Mutations in a minibinder against outer membrane protein W

Target, outer membrane protein W from Gammaproteobacteria: MKKLTALVLAAATLAPAVSIAHEAGDFLFRAGTATVRPNVGGDDVKINGLGNLGTFGANNNTQLGLTFGYMITDNIGVELLAATPFEHKVGTGPTGNIATVKHLPPTLMAQYYFGSKEDKLRPYLGAGVNYTFFFDEKFNSTGKTAGLSDLDLSSSWGFAAQAGMDYMLTDNWMLNASVWWMNIETDVKFKAGGEQYKVDTRLDPFVFMFGAGYRF

Starting 65-residue binder: DEELNAKVISLFISGALDFISTLEKIKEENPDGEMSDEDQLKLFSVFANMMFSIKFTVKKLEAQQ

In silico complex, binder last:
């Protein structure tokens, strides 16, 4: 038996016999898929020479999601969401897709976990704050041919909410699934025909996560 | 409890695969477009059904012990 394996087994025999799930002082790490579904709305895109193009729309994107949690009590925790950058195709009904944008939505949550440290299934609800910043905003060939340039999306602060569950497979390993709501609003700025435009846009995405986690 | 773990793993994997399949079907029908409200409801339903199935199964089997 390798020294590392023997050390892990020894550590497991020293663990409290009654705790098989989240308890005060635990660190929780989760990793898996994060799928962002934007609920795009806001002001209509009105451009001289092109008319009213309706609201912006965006497609879904799936990335690696990571969360870092800490249990303050057996039932109250905090969690930080991180992910690899999301990329969305953006457009309007009449134009189709005319741009791509990337964003990161770091989100900090306070959480209430149902059940006790003796329960393998720990459903939870959370509320918190999202900060989202955009980068690599660019028009595609369709947008450039239409005379669009200088795309910029402003950063956003907003409320976030979540519902999820952890299921302990062992004292340490778990399955996780969650859904998140994030209030994300941005000013979409661009030039068309030498004129500056600003379109107030609501994204308000849902984020779905499926993954595994580890309780330290 | 090896039986409970096996059932929960099965429900989780089935739910995740159903979600992926639903998402891929939506993408095929609308590869570059935004998702409709109806399609969003389908994704929520798949997610919710998995969560409740796991919760119900865990409660049921733990009550039998």
């Amino acid at each position: 038996m390798k020294k590392l394996t023997a050390l892990v087994l020894a550590a497991a025999t020293l663990a409290p016999a009654v705790s098989i799930a989240h308890e005060a002082g635990d660190f929780l790490f989760r990793a898996g898929t994060a799928t962002v579904r934007p609920n795009v709305g806001g002001d209509d895109v009105k451009i001289n020479g092109l008319g009213n193009l309706g609201t912006f729309g965006a497609n879904n994107n799936t990335q690696l999601g990571l969360t870092f949690g800490y249990m303050i009590t057996d039932n109250i925790g905090v969690e930080l969401l991180a992910a690899t950058p999301f990329e969305h195709k953006v457009g309007t009904g009449p134009t189709g897709n005319i741009a791509t944008v990337k964003h990161l939505p770091p989100t900090l949550m306070a959480q209430y976990y149902f059940g006790s440290k003796e329960d393998k299934l720990r459903p939870y609800l959370g509320a918190g704050v999202n900060y989202t910043f955009f980068f690599d905003e660019k028009f595609n060939s369709t947008g450039k041919t239409a005379g669009l340039s200088d795309l910029d999306l402003s950063s956003s602060w907003g409320f976030a909410a979540q519902a999820g569950m952890d299921y302990m497979l062992t004292d340490n390993w778990m399955l996780n699934a969650s859904v998140w709501w994030m209030n994300i609003e941005t000013d979409v700025k661009f030039k068309a025909g030498g004129e500056q435009y600003k379109v107030d846009t609501r994204l308000d995405p849902f984020v779905f996560m499926f993954g595994a986690g580890y309780r330290f | 409890d090896e039986e409970l773990n096996a059932k929960v793993i099965s429900l989780f994997i089935s739910g995740a695969l159903d979600f992926i399949s639903t998402l891929e079907k939506i993408k095929e029908e609308n590869p570059d477009g935004e998702m409709s409200d109806e399609d969003q409801l389908k994704l929520f339903s798949v997610f919710a059904n998995m969560m409740f199935s796991i919760k119900f199964t865990v409660k049921k089997l733990e009550a039998q012990q």

The site lay mostly on the target's strands, a largely hydrophobic surface including Leu121, Met165, Tyr167, Leu175, Phe208 and Phe210, flanked by the charged Arg37 and Lys120. The binder met it with two helices and their connecting loop. All structures and changes in binding described here were computed, not measured experimentally.

Mutant 1. The mutation p.Ile9Gln replaced a first-helix residue that rested against target Leu169. The modelled interface deteriorated sharply, and the binder could no longer be placed reliably. A polar amide was probably a poor partner for leucine.

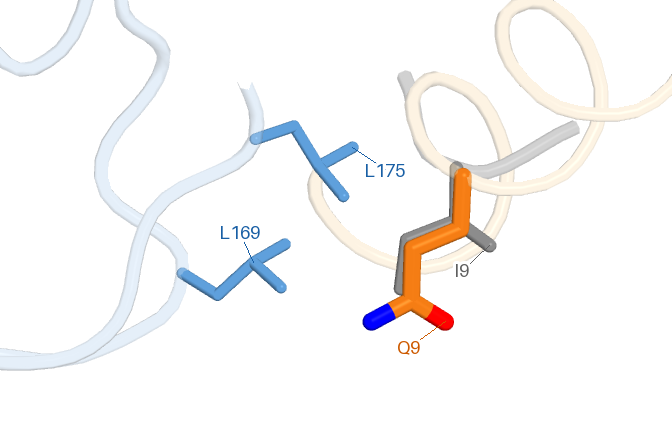
Mutation p.Ile9Gln near target Leu169 and Leu175, with the old side chain gray, the new one orange and target residues blue. Only one of the repeated predictions is pictured each time, with dashes for its possible hydrogen bonds; only those that persist from model to model count as bonds in the text.

Mutant 2. Binder Phe12, also in the first helix, lay against target Leu175, Asn176 and Phe210 before p.Phe12Asn. This mutant ranked far worse and had no dependable binding geometry. Losing the large aromatic face likely left this patch uncovered.

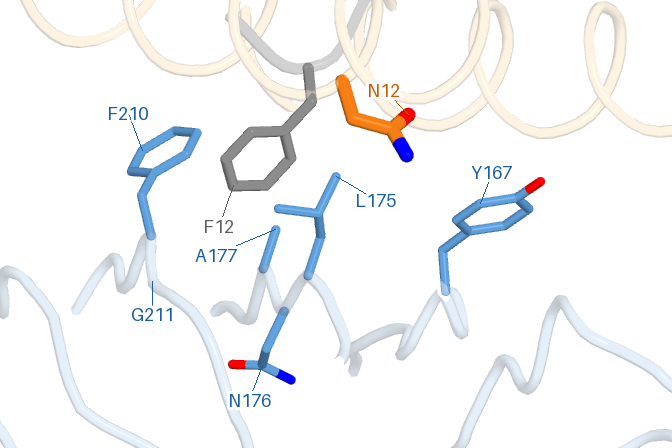
Mutation p.Phe12Asn, overlaid on the earlier pose, near target Leu175, Asn176 and Phe210.

Mutant 3. The pair p.Val8Gln and p.Ala16Val altered first-helix residues touching target Tyr167 and Phe210, respectively. Predicted binding was much worse, with the complex left uncertain. Polarity beside the tyrosine or bulk beside the phenylalanine could have been responsible.

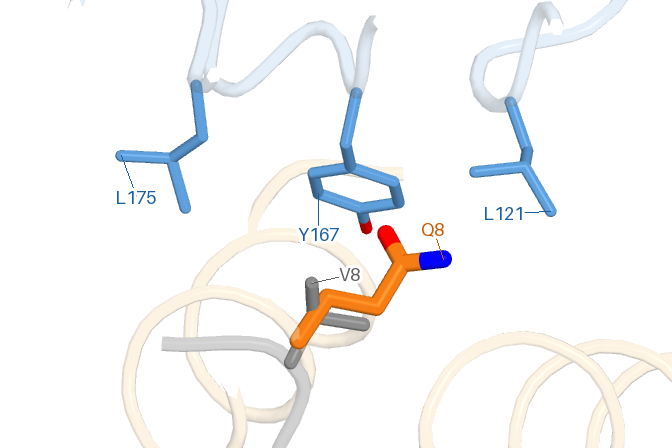
Mutation p.Val8Gln, overlaid on the earlier pose, near target Leu121, Tyr167 and Leu175.

Mutant 4. Here p.Asn5Asp accompanied p.Thr22Val in the first helix. Binder Asn5 had hydrogen-bonded to target Lys120, Tyr167 and the backbone of Leu169, also resting against that leucine; Thr22 had no consistent partner. The modelled interaction got stronger, and both mutations were carried forward. Asp5 gave up Leu169 but kept the Tyr167 bond and formed a salt bridge with Lys120, while Val22 made no lasting contact. Charge pairing was a plausible explanation, although neither mutation was tested alone.

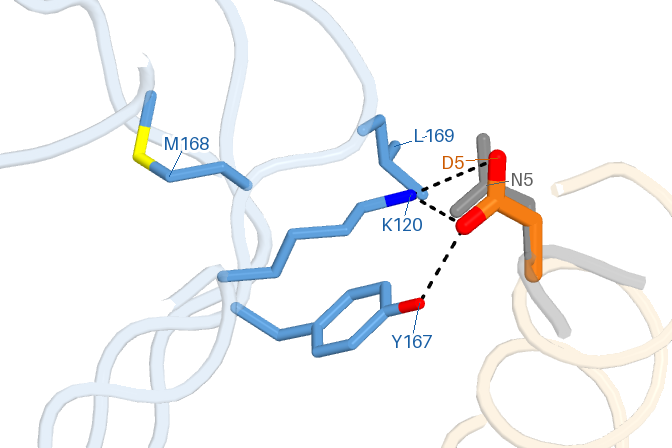
Mutation p.Asn5Asp near target Lys120, Tyr167 and Leu169.

Mutant 5. The mutations p.Asp5Trp and p.Ser36Tyr replaced the binder's partner for target Lys120 and Tyr167, and a loop residue that grazed target Arg37. The mutant ranked far below the best design so far, without a trustworthy placement. Tryptophan could not supply the salt bridge, and either ring may have been too bulky.

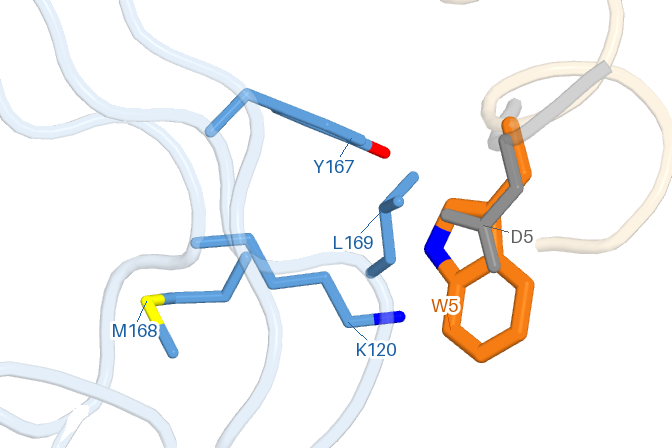
Mutation p.Asp5Trp near target Lys120, Tyr167 and Leu169.

Mutant 6. Binder Leu4 only brushed target Tyr167 before p.Leu4Ile. The mutant was predicted to bind worse. Ile4 made the same marginal contact, so the contacts offered no explanation, though branching near the backbone generally suits helices less well.

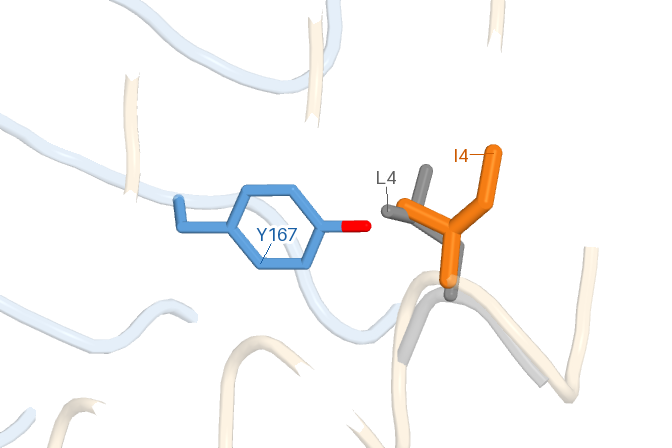
Mutation p.Leu4Ile near target Tyr167.

Mutant 7. In the second helix, p.Phe47Trp was combined with p.Ile54Lys. Binder Phe47 had covered target Ala177, Ser178, Val179, Phe208 and Phe210, while Ile54 met Met165. The modelled interface deteriorated greatly, and no reliable arrangement emerged. The larger ring may not have fitted, or the charge may have been unwelcome beside methionine.

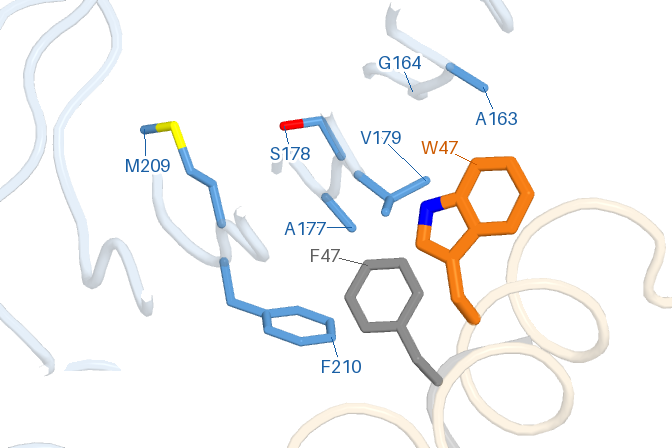
Mutation p.Phe47Trp near target Ala177, Ser178, Val179 and Phe210.

Mutant 8. The pair p.Asp5Ser and p.Ala16Val changed the residue bonded to target Lys120 and Tyr167 and the one touching Phe210. The modelled interaction got weaker. Ser5 kept the Tyr167 hydrogen bond but lacked the salt bridge, a likely cost. Val16 still met Phe210, and binder Asp32 gained a backbone hydrogen bond to target Asn97. Since both mutants containing Val16 had fared worse, it could not be cleared of blame.

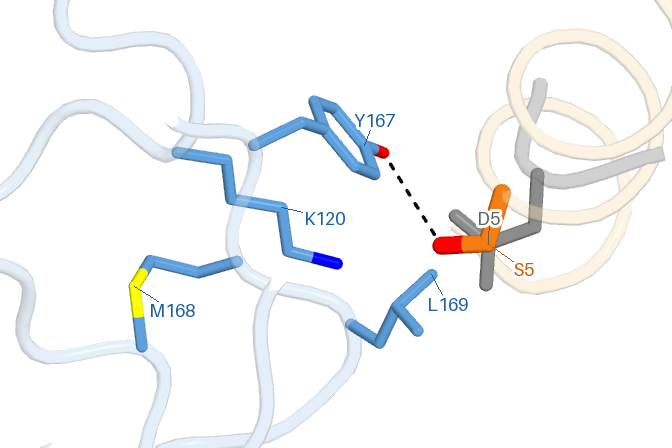
Mutation p.Asp5Ser near target Lys120 and Tyr167.

Mutant 9. The mutation p.Glu34Asp shortened a loop residue that skimmed target Ala58. Predicted binding was essentially unchanged, and Glu34 was retained. Asp34 hydrogen-bonded to target Asn60, but such a bond at the interface's edge perhaps added little.

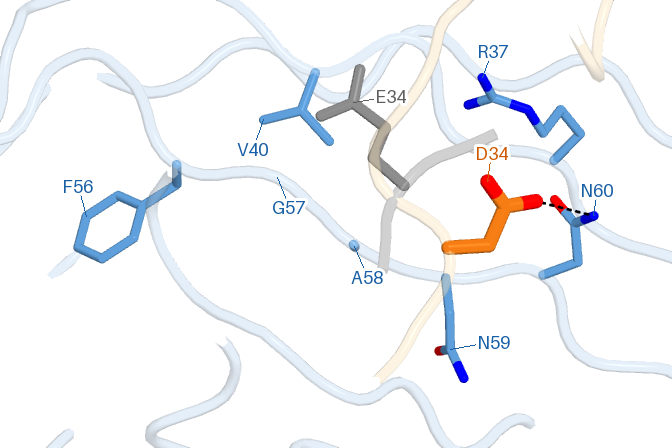
Mutation p.Glu34Asp near target Ala58 and Asn60.

Mutant 10. Both p.Gln40Trp and p.Met51His fell in the second helix. Binder Gln40 had hydrogen-bonded to target Arg37 and Asn39 and leaned on Arg37 and Phe206; Met51 had lain over Gly164 and Met165. This mutant ranked much worse, with its position on the target unresolved. Rigid rings may have fitted poorly where flexible chains had been, but the two effects could not be separated.

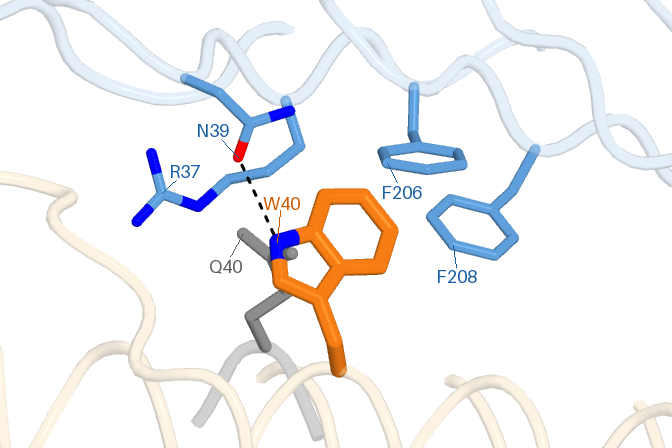
Mutation p.Gln40Trp near target Arg37, Asn39 and Phe206.

Mutant 11. With p.Phe12Leu, an aliphatic chain replaced the ring contacting target Leu175, Asn176, Phe210 and Gly211. The modelled interaction became far weaker, and no credible complex was obtained. Hydrophobicity alone was apparently insufficient here.

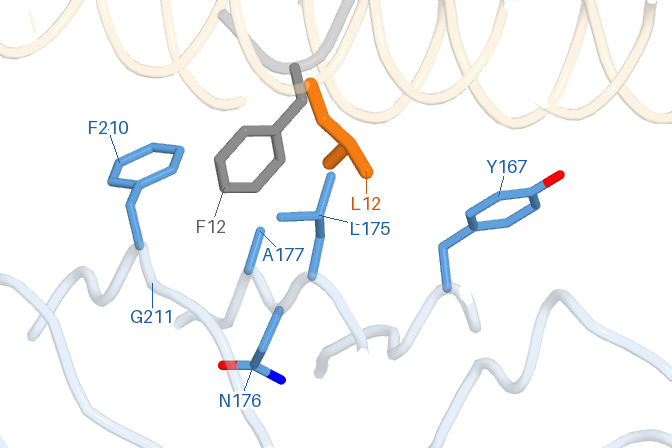
Mutation p.Phe12Leu near target Leu175, Asn176, Phe210 and Gly211.

Mutant 12. The mutations p.Ser36Gln and p.Val58Leu enlarged the loop residue grazing target Arg37 and a second-helix residue nestled against Leu121 and Tyr167. The mutant was predicted to bind far worse and could not be positioned with confidence. Either site may have lacked room for a longer chain.

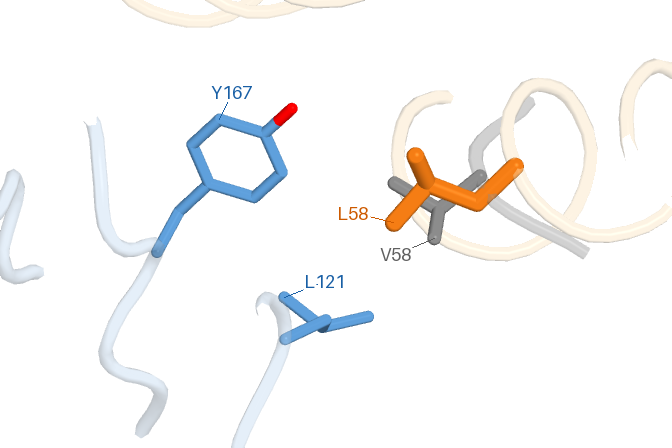
Mutation p.Val58Leu near target Leu121 and Tyr167.

Mutant 13. The mutation p.Phe12Met put a flexible chain in place of the ring over target Leu175, Asn176, Phe210 and Gly211. The modelled interface deteriorated severely, leaving the binding geometry in doubt. Together with the asparagine and leucine results, this suggested a need for phenylalanine's broad, flat shape, perhaps because the side-chain-free Gly211 left room for a ring.

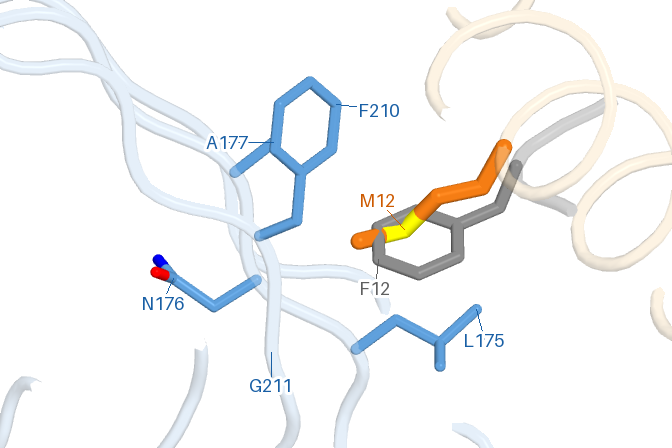
Mutation p.Phe12Met near target Leu175, Phe210 and Gly211.

Mutant 14. Binder Gln40, which bonded to target Arg37 and Asn39 and touched Phe206, was changed by p.Gln40Met. The modelled interface improved, and this became the best design so far. Met40 lost the hydrogen bonds but lay against Arg37, Phe206 and now Phe208, while binder Asp37 gained a salt bridge to target Arg37. A flexible nonpolar chain seemed to suit the aromatic patch, and may have freed the arginine to pair with the aspartate.

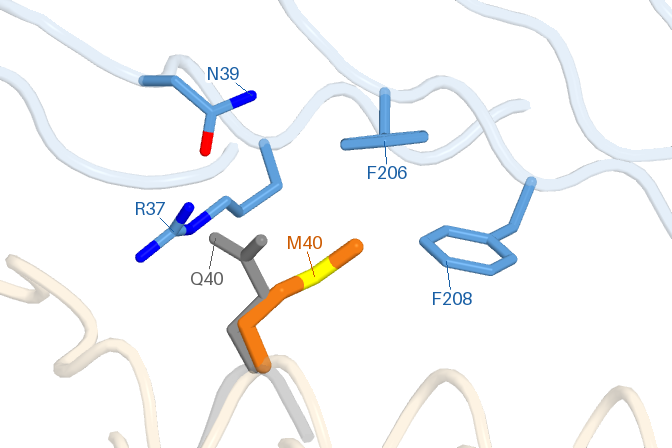
Mutation p.Gln40Met near target Arg37, Asn39, Phe206 and Phe208.

Mutant 15. The pair p.Ile9Thr and p.Val58Phe altered the binder's contacts with target Leu169 and with Leu121 and Tyr167, respectively. It ranked far worse, with no convincing placement. Either mutation could have been the cause, as each echoed an earlier setback: polarity at position 9 and added bulk at 58.

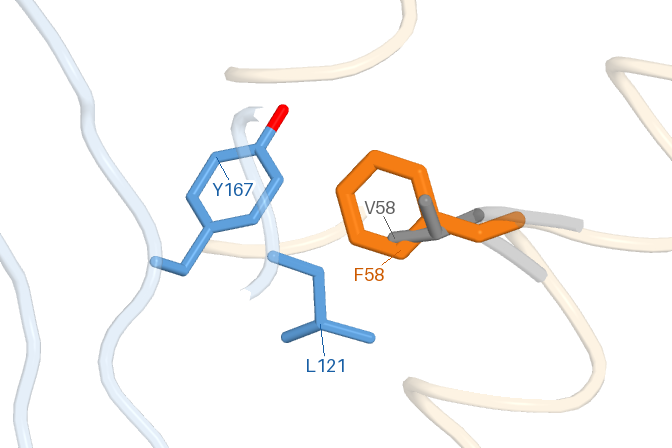
Mutation p.Val58Phe, overlaid on the earlier pose, near target Leu121 and Tyr167.

Mutant 16. Here p.Asp5Ile replaced the partner of target Lys120 and Tyr167, and p.Met40Phe the residue against Arg37, Phe206 and Phe208. Predicted binding worsened greatly. Ile5 touched Leu169 but made neither polar bond, while Phe40 kept methionine's partners. Binder Leu23 lost contact with target Thr35, and binder Asp32 gained a backbone hydrogen bond to target Asn97. Losing the polar bonds probably hurt, though the stiffer ring may also have contributed.

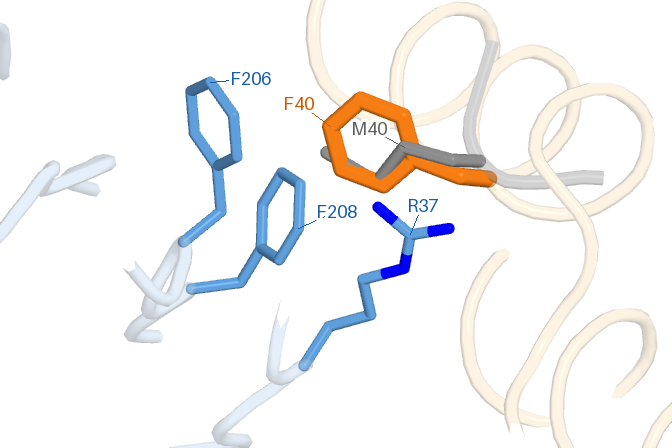
Mutation p.Met40Phe near target Arg37, Phe206 and Phe208.

Mutant 17. In the second helix, p.Phe44Leu changed a residue touching target Val179 and Phe208, and p.Lys55Tyr one touching Leu121. The mutant was predicted to bind better, and both mutations were kept. Leu44 retained only Phe208, whereas Tyr55 spanned Leu121 and Pro123; binder Glu34 also settled against target Gly57. An aromatic ring plausibly suited the leucine and proline better than a charged chain, but neither mutation could be credited alone.

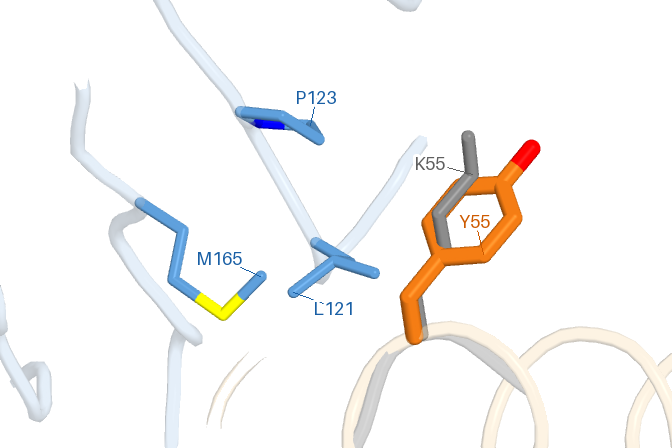
Mutation p.Lys55Tyr near target Leu121, Pro123 and Met165.

The best design overall was mutant 17, carrying p.Asn5Asp, p.Thr22Val, p.Gln40Met, p.Phe44Leu and p.Lys55Tyr. It ranked far better than the start, and its interface was predicted with confidence.

Final sequence: DEELDAKVISLFISGALDFISVLEKIKEENPDGEMSDEDMLKLLSVFANMMFSIYFTVKKLEAQQ

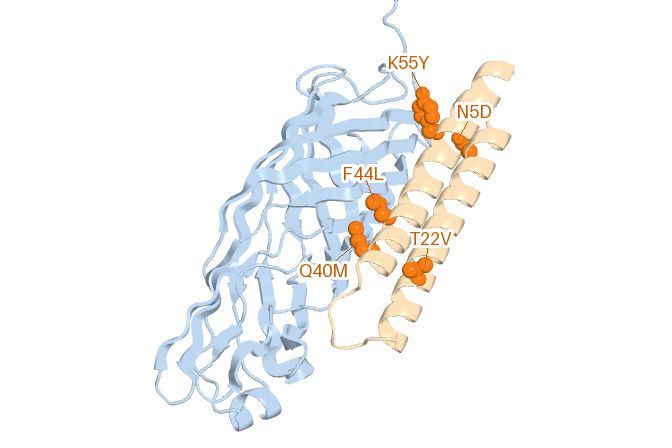
The final complex, with the target pale blue, the binder pale orange and side chains differing from the start as orange spheres.

The predictions favored a closely fitted hydrophobic face on the binder. The clearest preferences, from single mutations, were Phe12 over target Leu175, Phe210 and Gly211, nonpolar Ile9 against Leu169, and flexible Met40 beside Phe206 and Phe208. Binder Val8, Ala16, Phe47, Met51, Ile54 and Val58 also lined this face, though they were changed only in pairs; Leu44 and Tyr55 were likewise favored only together. At the edges, the favored designs paired acids with the target's basic residues: Asp5 with Lys120 and Asp37 with Arg37. The predictions argued against non-aromatic residues at binder position 12, polarity at 9 and isoleucine at 4 and, less certainly, against losing the acid at 5, rings at 40, a charge at 54, or extra bulk at 16, 36, 47 and 58.